Substitutions in a minibinder against a G2/M phase-specific E3 ubiquitin-protein ligase-like protein

The target was the G2/M phase-specific E3 ubiquitin-protein ligase-like protein from Cyprinodontiformes.

Target sequence: MGCHPAAPVSLEEVNDSDLKAKLQNILDAETLPEAQQAVMEASVALSLLGCSEFIRSLDQKTTIVDEAARAYVEGRTKAAKEQFMDGLQTLGVANAIVNHHDQMRPLFVGGLRAVSLEDMQGLFQLHLSEPGSNNRRVENQTLLFWNDWLMEVDEGTRPVTLGQILTFASGVENIPPLGFCTTPRMEFLHCQDGSRRVFPEANTCEVILRLPLHPTYTLFVEFMESGILQSPTFGFV

Starting binder sequence: SSENKEEVKALLDKLGKVKATQAIYGFIQYQARELGDPRIIALARDFRAKMYQTNDEDERYDIALDYMAEFLEILDS

All structures and effects on binding described here were predicted by a model rather than measured, and are best read as plausible estimates.

The first variant changed binder leucine 15 to phenylalanine, aspartate 46 to glutamate and asparagine 55 to threonine. It was predicted to bind more weakly than the starting design, which remained the parent, meaning the best design so far. Thr55 still lay against target Arg137 and Gln141 but lost the backbone hydrogen bond to Asn140. Phe15 met target Leu88 and Gly92 instead of Leu91, and nearby contacts rearranged, while position 46 had no steady partner. Either interface change could have been responsible.

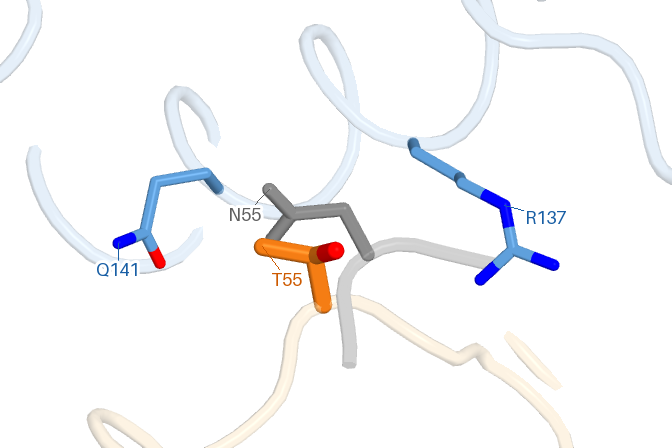
Asparagine 55 to threonine beside target Arg137 and Gln141, with the old side chain gray, the new one orange and target residues blue. Throughout, dashed lines are the polar contacts of just the one model drawn; only those that persist from model to model count as bonds in the text.

Changing alanine 23 to serine, glycine 26 to alanine and phenylalanine 27 to tyrosine gave tighter predicted binding, and this variant became the parent. The contacts did not explain the gain: Ser23 and Ala26 only grazed the target, and Tyr27 kept target Phe84 while giving up Gln83. Alanine favors helices more than glycine does and may have steadied the binder's second helix, although its effect was not isolated.

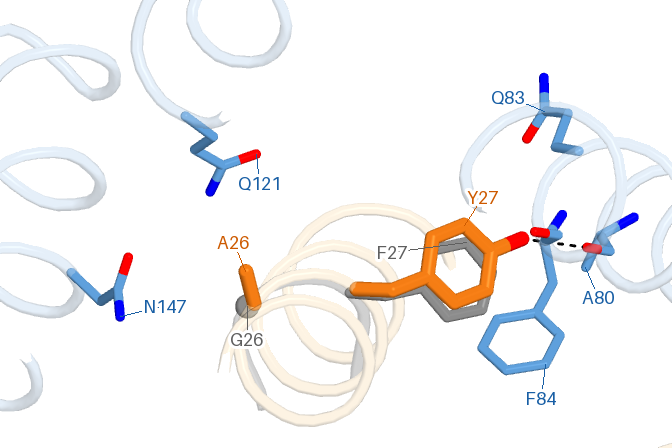
Phenylalanine 27 to tyrosine and glycine 26 to alanine, with target Gln83, Phe84, Gln121 and Asn147.

With glutamate 7 changed to methionine and arginine 33 to asparagine, the binder was predicted to bind far more weakly. Arg33 had rested against target Met151 and formed salt bridges with Asp154 and Glu155. The shorter, neutral Asn33 made only a hydrogen bond to target Glu155, and the binder shifted position. Since Glu7 had been peripheral, the lost charge pairing was the likelier cause.

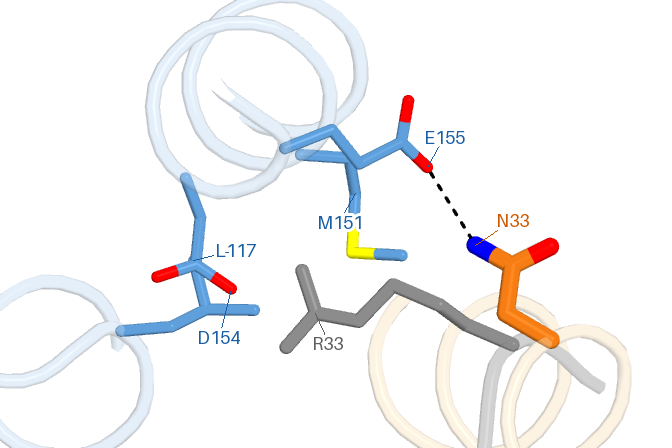
Arginine 33 to asparagine, with target Met151, Asp154 and Glu155.

Substitution of tyrosine 27 to valine and arginine 33 to histidine greatly weakened predicted binding. The variant could not be placed reliably on the target. Valine offers less surface than tyrosine to target Phe84, and histidine, short and mostly uncharged, probably could not replace arginine at the target's acidic pair.

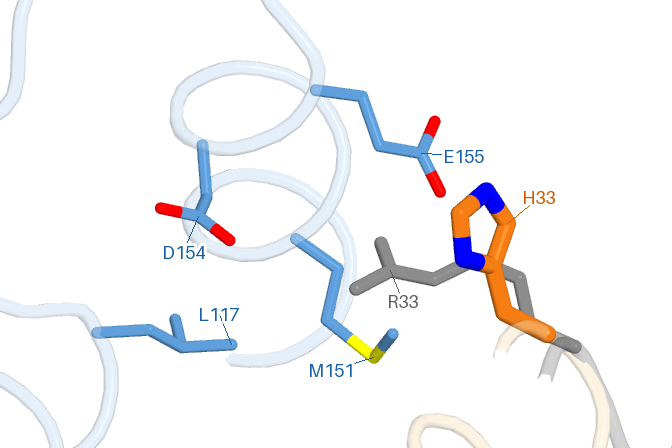
Arginine 33 to histidine, with target Met151, Asp154 and Glu155.

A variant combining tyrosine 27 to glutamate with leucine 72 to phenylalanine was predicted to bind more tightly and became the parent. Leu72 had scarcely reached target Phe84, whereas Phe72 lay against both Phe84 and Lys81. Glu27 retained contact with target Phe84, binder Phe71 joined it there, and binder Gln31 gained contact with target Ala80. Fuller enclosure of the target's aromatic ring may have helped, but neither substitution could be credited alone.

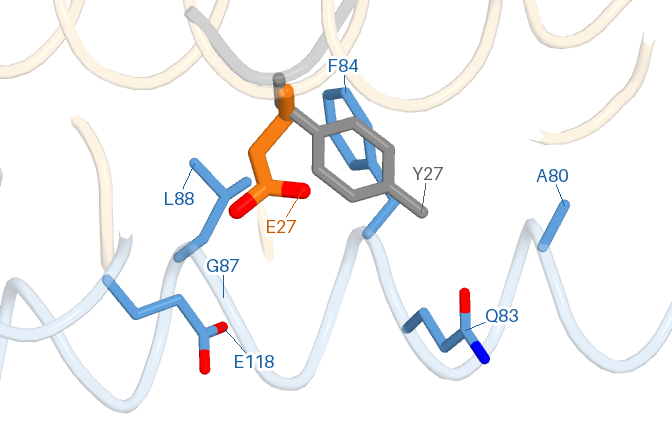
Tyrosine 27 to glutamate, with target Ala80, Gln83, Phe84 and Leu88.

Serine 23 to proline, together with phenylalanine 72 to histidine, gave much weaker predicted binding and no dependable model of the complex. Ser23 sat within the second helix, near target Leu88 and Leu91, where proline would be expected to disrupt the backbone. His72 also brought a more polar ring to the position facing target Phe84.

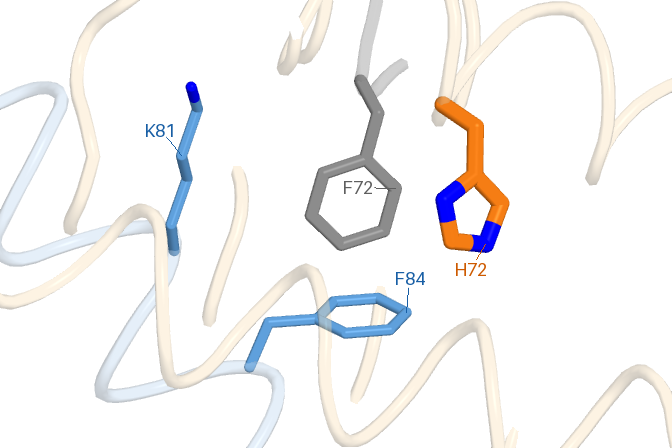
Phenylalanine 72 to histidine, overlaid on the parent complex near target Lys81 and Phe84.

The next variant changed glutamine 22 to asparagine, glutamate 34 to tyrosine and glutamate 57 to arginine. It was predicted to bind far more weakly, and its placement was uncertain. In the parent, Glu57 formed a salt bridge with target Arg136 and a hydrogen bond with Asn140, so reversing its charge probably introduced repulsion. Shortening Gln22 may also have broken its hydrogen bond to target Asn147. Glu34 had made little contact.

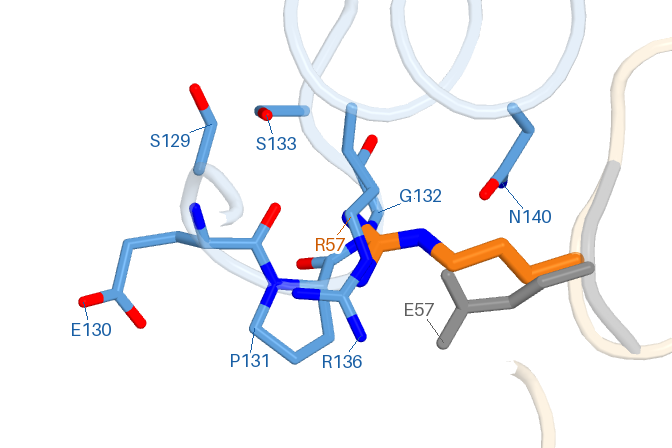
Glutamate 57 to arginine, overlaid on the parent complex near target Arg136 and Asn140.

When glutamine 22 was changed to glutamate and arginine 60 to tyrosine, predicted binding was much weaker, with no reliable bound arrangement. Arg60 had lain along target Asn140 and Leu144 and hydrogen bonded to the Asn140 backbone, in a space that a rigid ring might fit poorly. Glu22, meanwhile, put a charge beside target Leu143 and lacked the amide that had engaged Asn147.

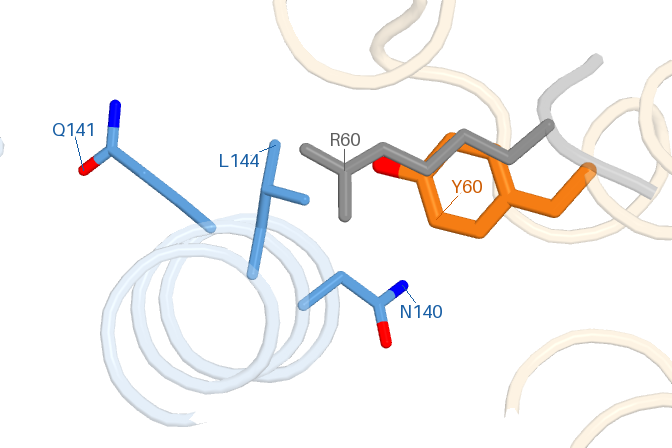
Arginine 60 to tyrosine, overlaid on the parent complex near target Asn140, Gln141 and Leu144.

Leucine 11 to phenylalanine, serine 23 to alanine and tyrosine 52 to lysine produced a variant expected to bind far more weakly. No trustworthy complex emerged. Tyr52 had covered target Leu144 and Phe145 while hydrogen bonding to Asp148, a double role that lysine would struggle to fill. Phe11 may have crowded target Leu88 and Gln89, whereas Ala23 merely restored the starting residue.

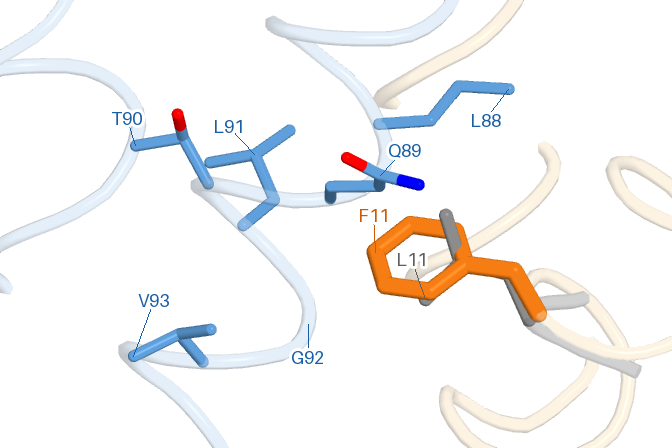
Leucine 11 to phenylalanine, overlaid on the parent complex near target Leu88 and Gln89.

Changing glutamate 7 to aspartate, leucine 35 to methionine and phenylalanine 72 to threonine left predicted binding about the same, and the parent was retained. Met35 kept target Ala80 but lost Arg76 and the backbone hydrogen bond to Asn15, and Thr72 no longer reached target Phe84. A hydrogen bond gained between binder Lys19 and the backbone of target Phe124 may have compensated. A ring at position 72 thus appeared dispensable in this setting.

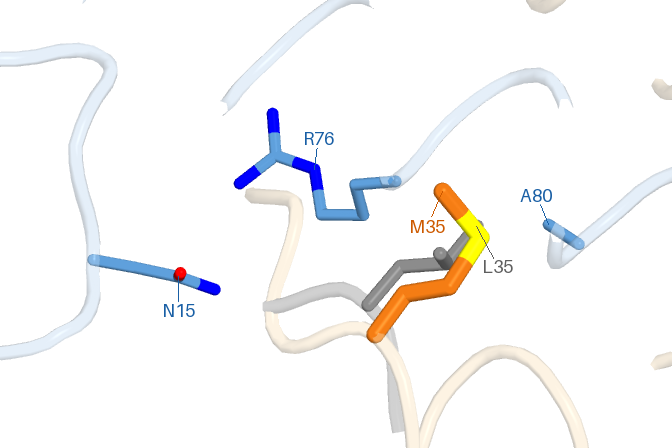
Leucine 35 to methionine, with target Asn15, Arg76 and Ala80.

A variant carrying lysine 14 to glutamine, glutamate 27 to leucine and phenylalanine 71 to tyrosine was predicted to bind more weakly. The contacts did not account for this. Gln14 added hydrogen bonds to target Gly92 and Asn95, Leu27 reached target Gly87 and Leu88 as well as Phe84, and Tyr71 stayed against that same ring. A more extensive interface was not enough to improve the prediction.

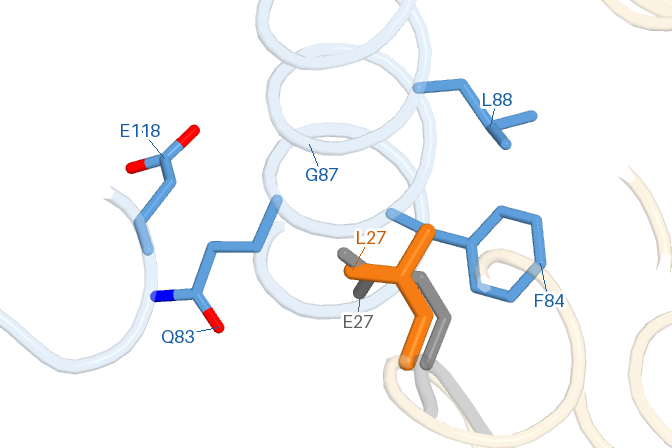
Glutamate 27 to leucine, with target Phe84, Gly87 and Leu88.

Valine 8 to isoleucine and isoleucine 24 to asparagine together weakened predicted binding sharply and left the binder's position unresolved. The conservative change at Val8 affected a contact with target Met85. Ile24 had only brushed target Phe84 and Leu88, but a polar amide in these hydrophobic surroundings may have disturbed the interface or the binder's own fold.

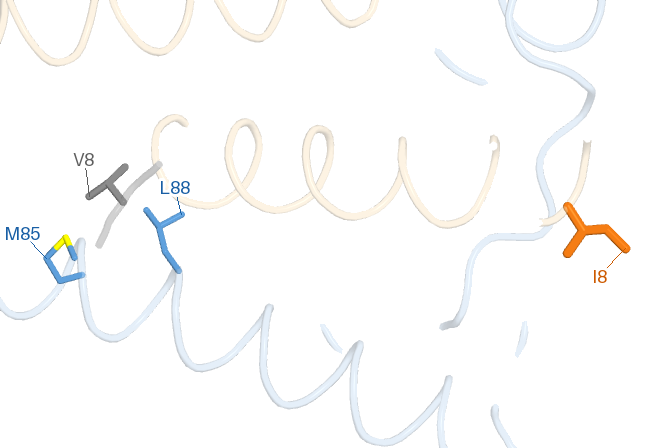
Valine 8 to isoleucine, overlaid on the parent complex near target Met85 and Leu88.

Glutamate 27 to phenylalanine and phenylalanine 72 to leucine, both returns to starting residues, gave weaker predicted binding. Phe27 contacted target Gln83 and Phe84, but binder positions 71 and 72 both lost their hold on Phe84, and Leu35 lost its hydrogen bond to target Asn15. Because Thr72 had been tolerated and the Leu27 variant had also fared worse, removal of Glu27 may have contributed.

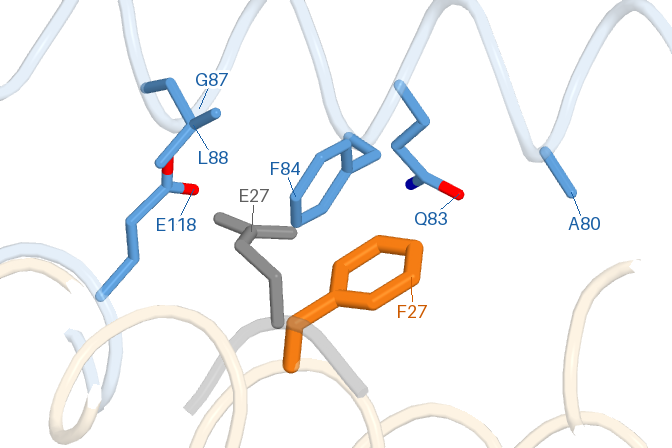
Glutamate 27 to phenylalanine, with target Gln83, Phe84 and Leu88.

With lysine 14 changed to glutamate, arginine 33 to glutamine and glycine 36 to threonine, the binder was predicted to bind much more weakly and could not be positioned with confidence. Lys14 and Gly36 had made little or no target contact, which pointed to the loss of the Arg33 salt bridges. Threonine may also have strained the loop where glycine had been.

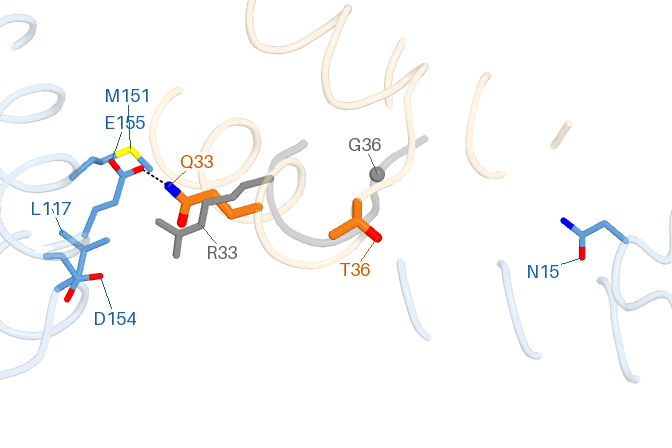
Arginine 33 to glutamine and glycine 36 to threonine, with target Asn15, Met151, Asp154 and Glu155.

Substitution of arginine 33 to lysine and tyrosine 52 to arginine led to far weaker predicted binding, without a credible complex. Both new residues were positively charged and had acidic target residues nearby, so matching charges was apparently insufficient. Lys33 lacked the broad guanidinium group suited to spanning target Asp154 and Glu155, and Arg52 lacked the ring that had covered target Leu144 and Phe145.

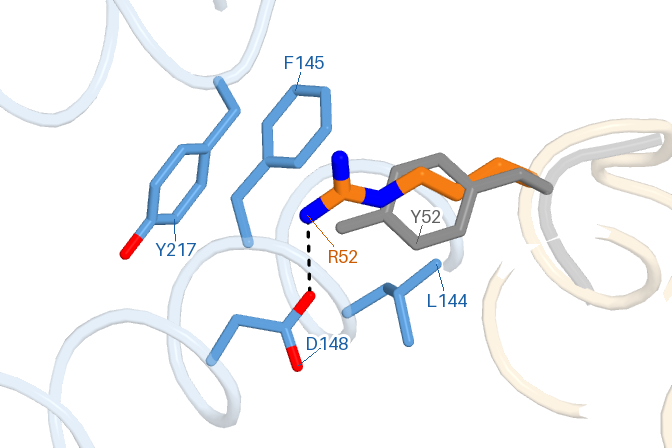
Tyrosine 52 to arginine, with target Leu144, Phe145, Asp148 and Tyr217.

The next variant changed leucine 12 to alanine and arginine 60 to glutamine. It was predicted to bind more tightly and became the parent. Position 12 had no steady target contact before or after, and Gln60 only skimmed target Asn140 and Leu144, giving up arginine's hydrogen bond. Binder Tyr30 gained contact with target Leu117, but other contacts were lost, leaving no clear explanation. Removing a positive charge near target Arg136 and Arg137 was one possible benefit.

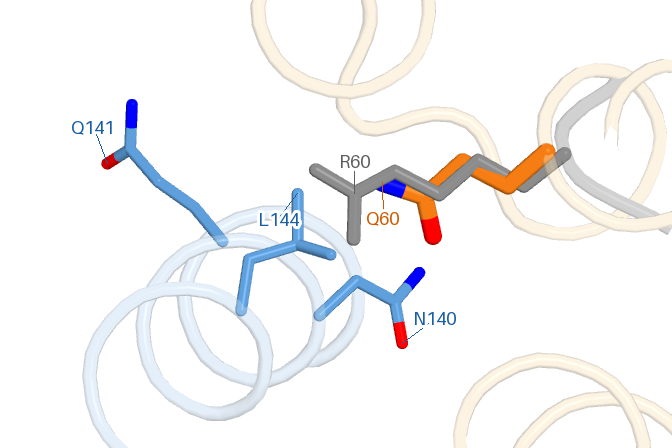
Arginine 60 to glutamine, with target Asn140, Gln141 and Leu144.

Glutamine 31 to glutamate, arginine 33 to methionine and arginine 48 to glutamine gave a variant predicted to bind far more weakly, with no well-defined placement. The two arginines had supplied the salt bridges to target Asp148, Asp154 and Glu155. Removing both while adding a negative charge probably left the binder poorly matched to this acidic surface.

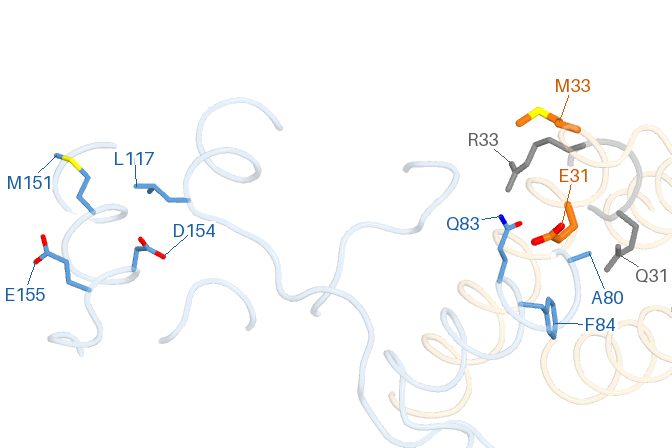
Arginine 33 to methionine and glutamine 31 to glutamate, with target Ala80, Gln83, Phe84, Asp154 and Glu155.

Changing leucine 11 to isoleucine, alanine 26 to arginine and arginine 33 to phenylalanine made predicted binding much weaker. Ile11 met target Gln89 instead of Leu88, and Arg26 settled against target Gln121 and Asn147. Phe33, however, formed no salt bridges and hardly reached target Glu155, while binder Leu15 and Tyr30 lost their contacts. The loss of Arg33 was again a likely contributor.

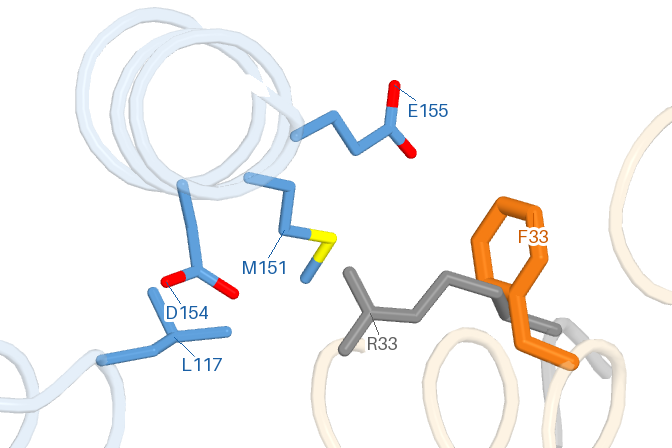
Arginine 33 to phenylalanine, with target Leu117, Met151, Asp154 and Glu155.

The best design overall carried leucine 12 to alanine, alanine 23 to serine, glycine 26 to alanine, phenylalanine 27 to glutamate, arginine 60 to glutamine and leucine 72 to phenylalanine. It was predicted to bind far more tightly than the starting design, and its interface was modelled with confidence.

Final binder sequence: SSENKEEVKALADKLGKVKATQSIYAEIQYQARELGDPRIIALARDFRAKMYQTNDEDEQYDIALDYMAEFFEILDS

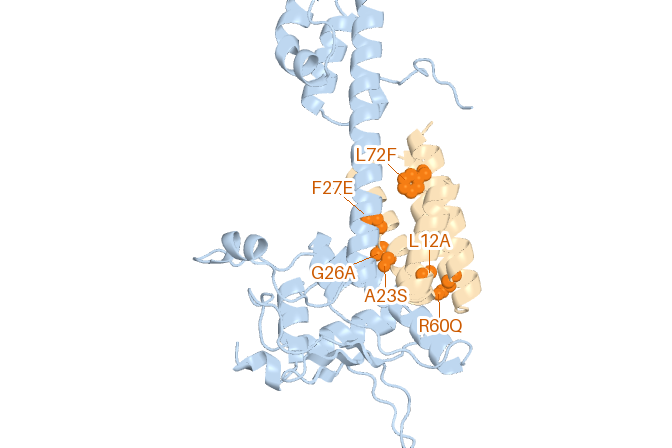
The final complex, with the target pale blue, the binder pale orange and side chains that differ from the start shown as orange spheres.

Taken together, the predictions favored a binder that complemented two target surfaces, although substitutions were always made in combination and individual preferences remained inferences. On the charged surface, they favored binder Arg33 against target Met151, Asp154 and Glu155, Arg48 against target Asp148, and an acidic residue at position 57 opposite target Arg136. Binder Tyr25 and Tyr52 offered both rings for target Leu144 and hydrogen bonds for Asp148, while Gln22 offered an amide to target Asn147. On the hydrophobic surface, the favored design surrounded target Phe84 with binder Glu27, Ile28, Met68, Phe71 and Phe72, and met target Leu88 with the aliphatic Leu11 and Ile24. Small residues at binder positions 12, 23 and 26 and glutamine at 60 accompanied the gains.

The predictions argued most consistently against replacing binder Arg33, since every variant lacking it fared far worse. They also disfavored variants with proline at 23, a polar residue at 24, a hydrophobic replacement for Glu27, a substitute for Gln22, or a basic residue at 52 or 57.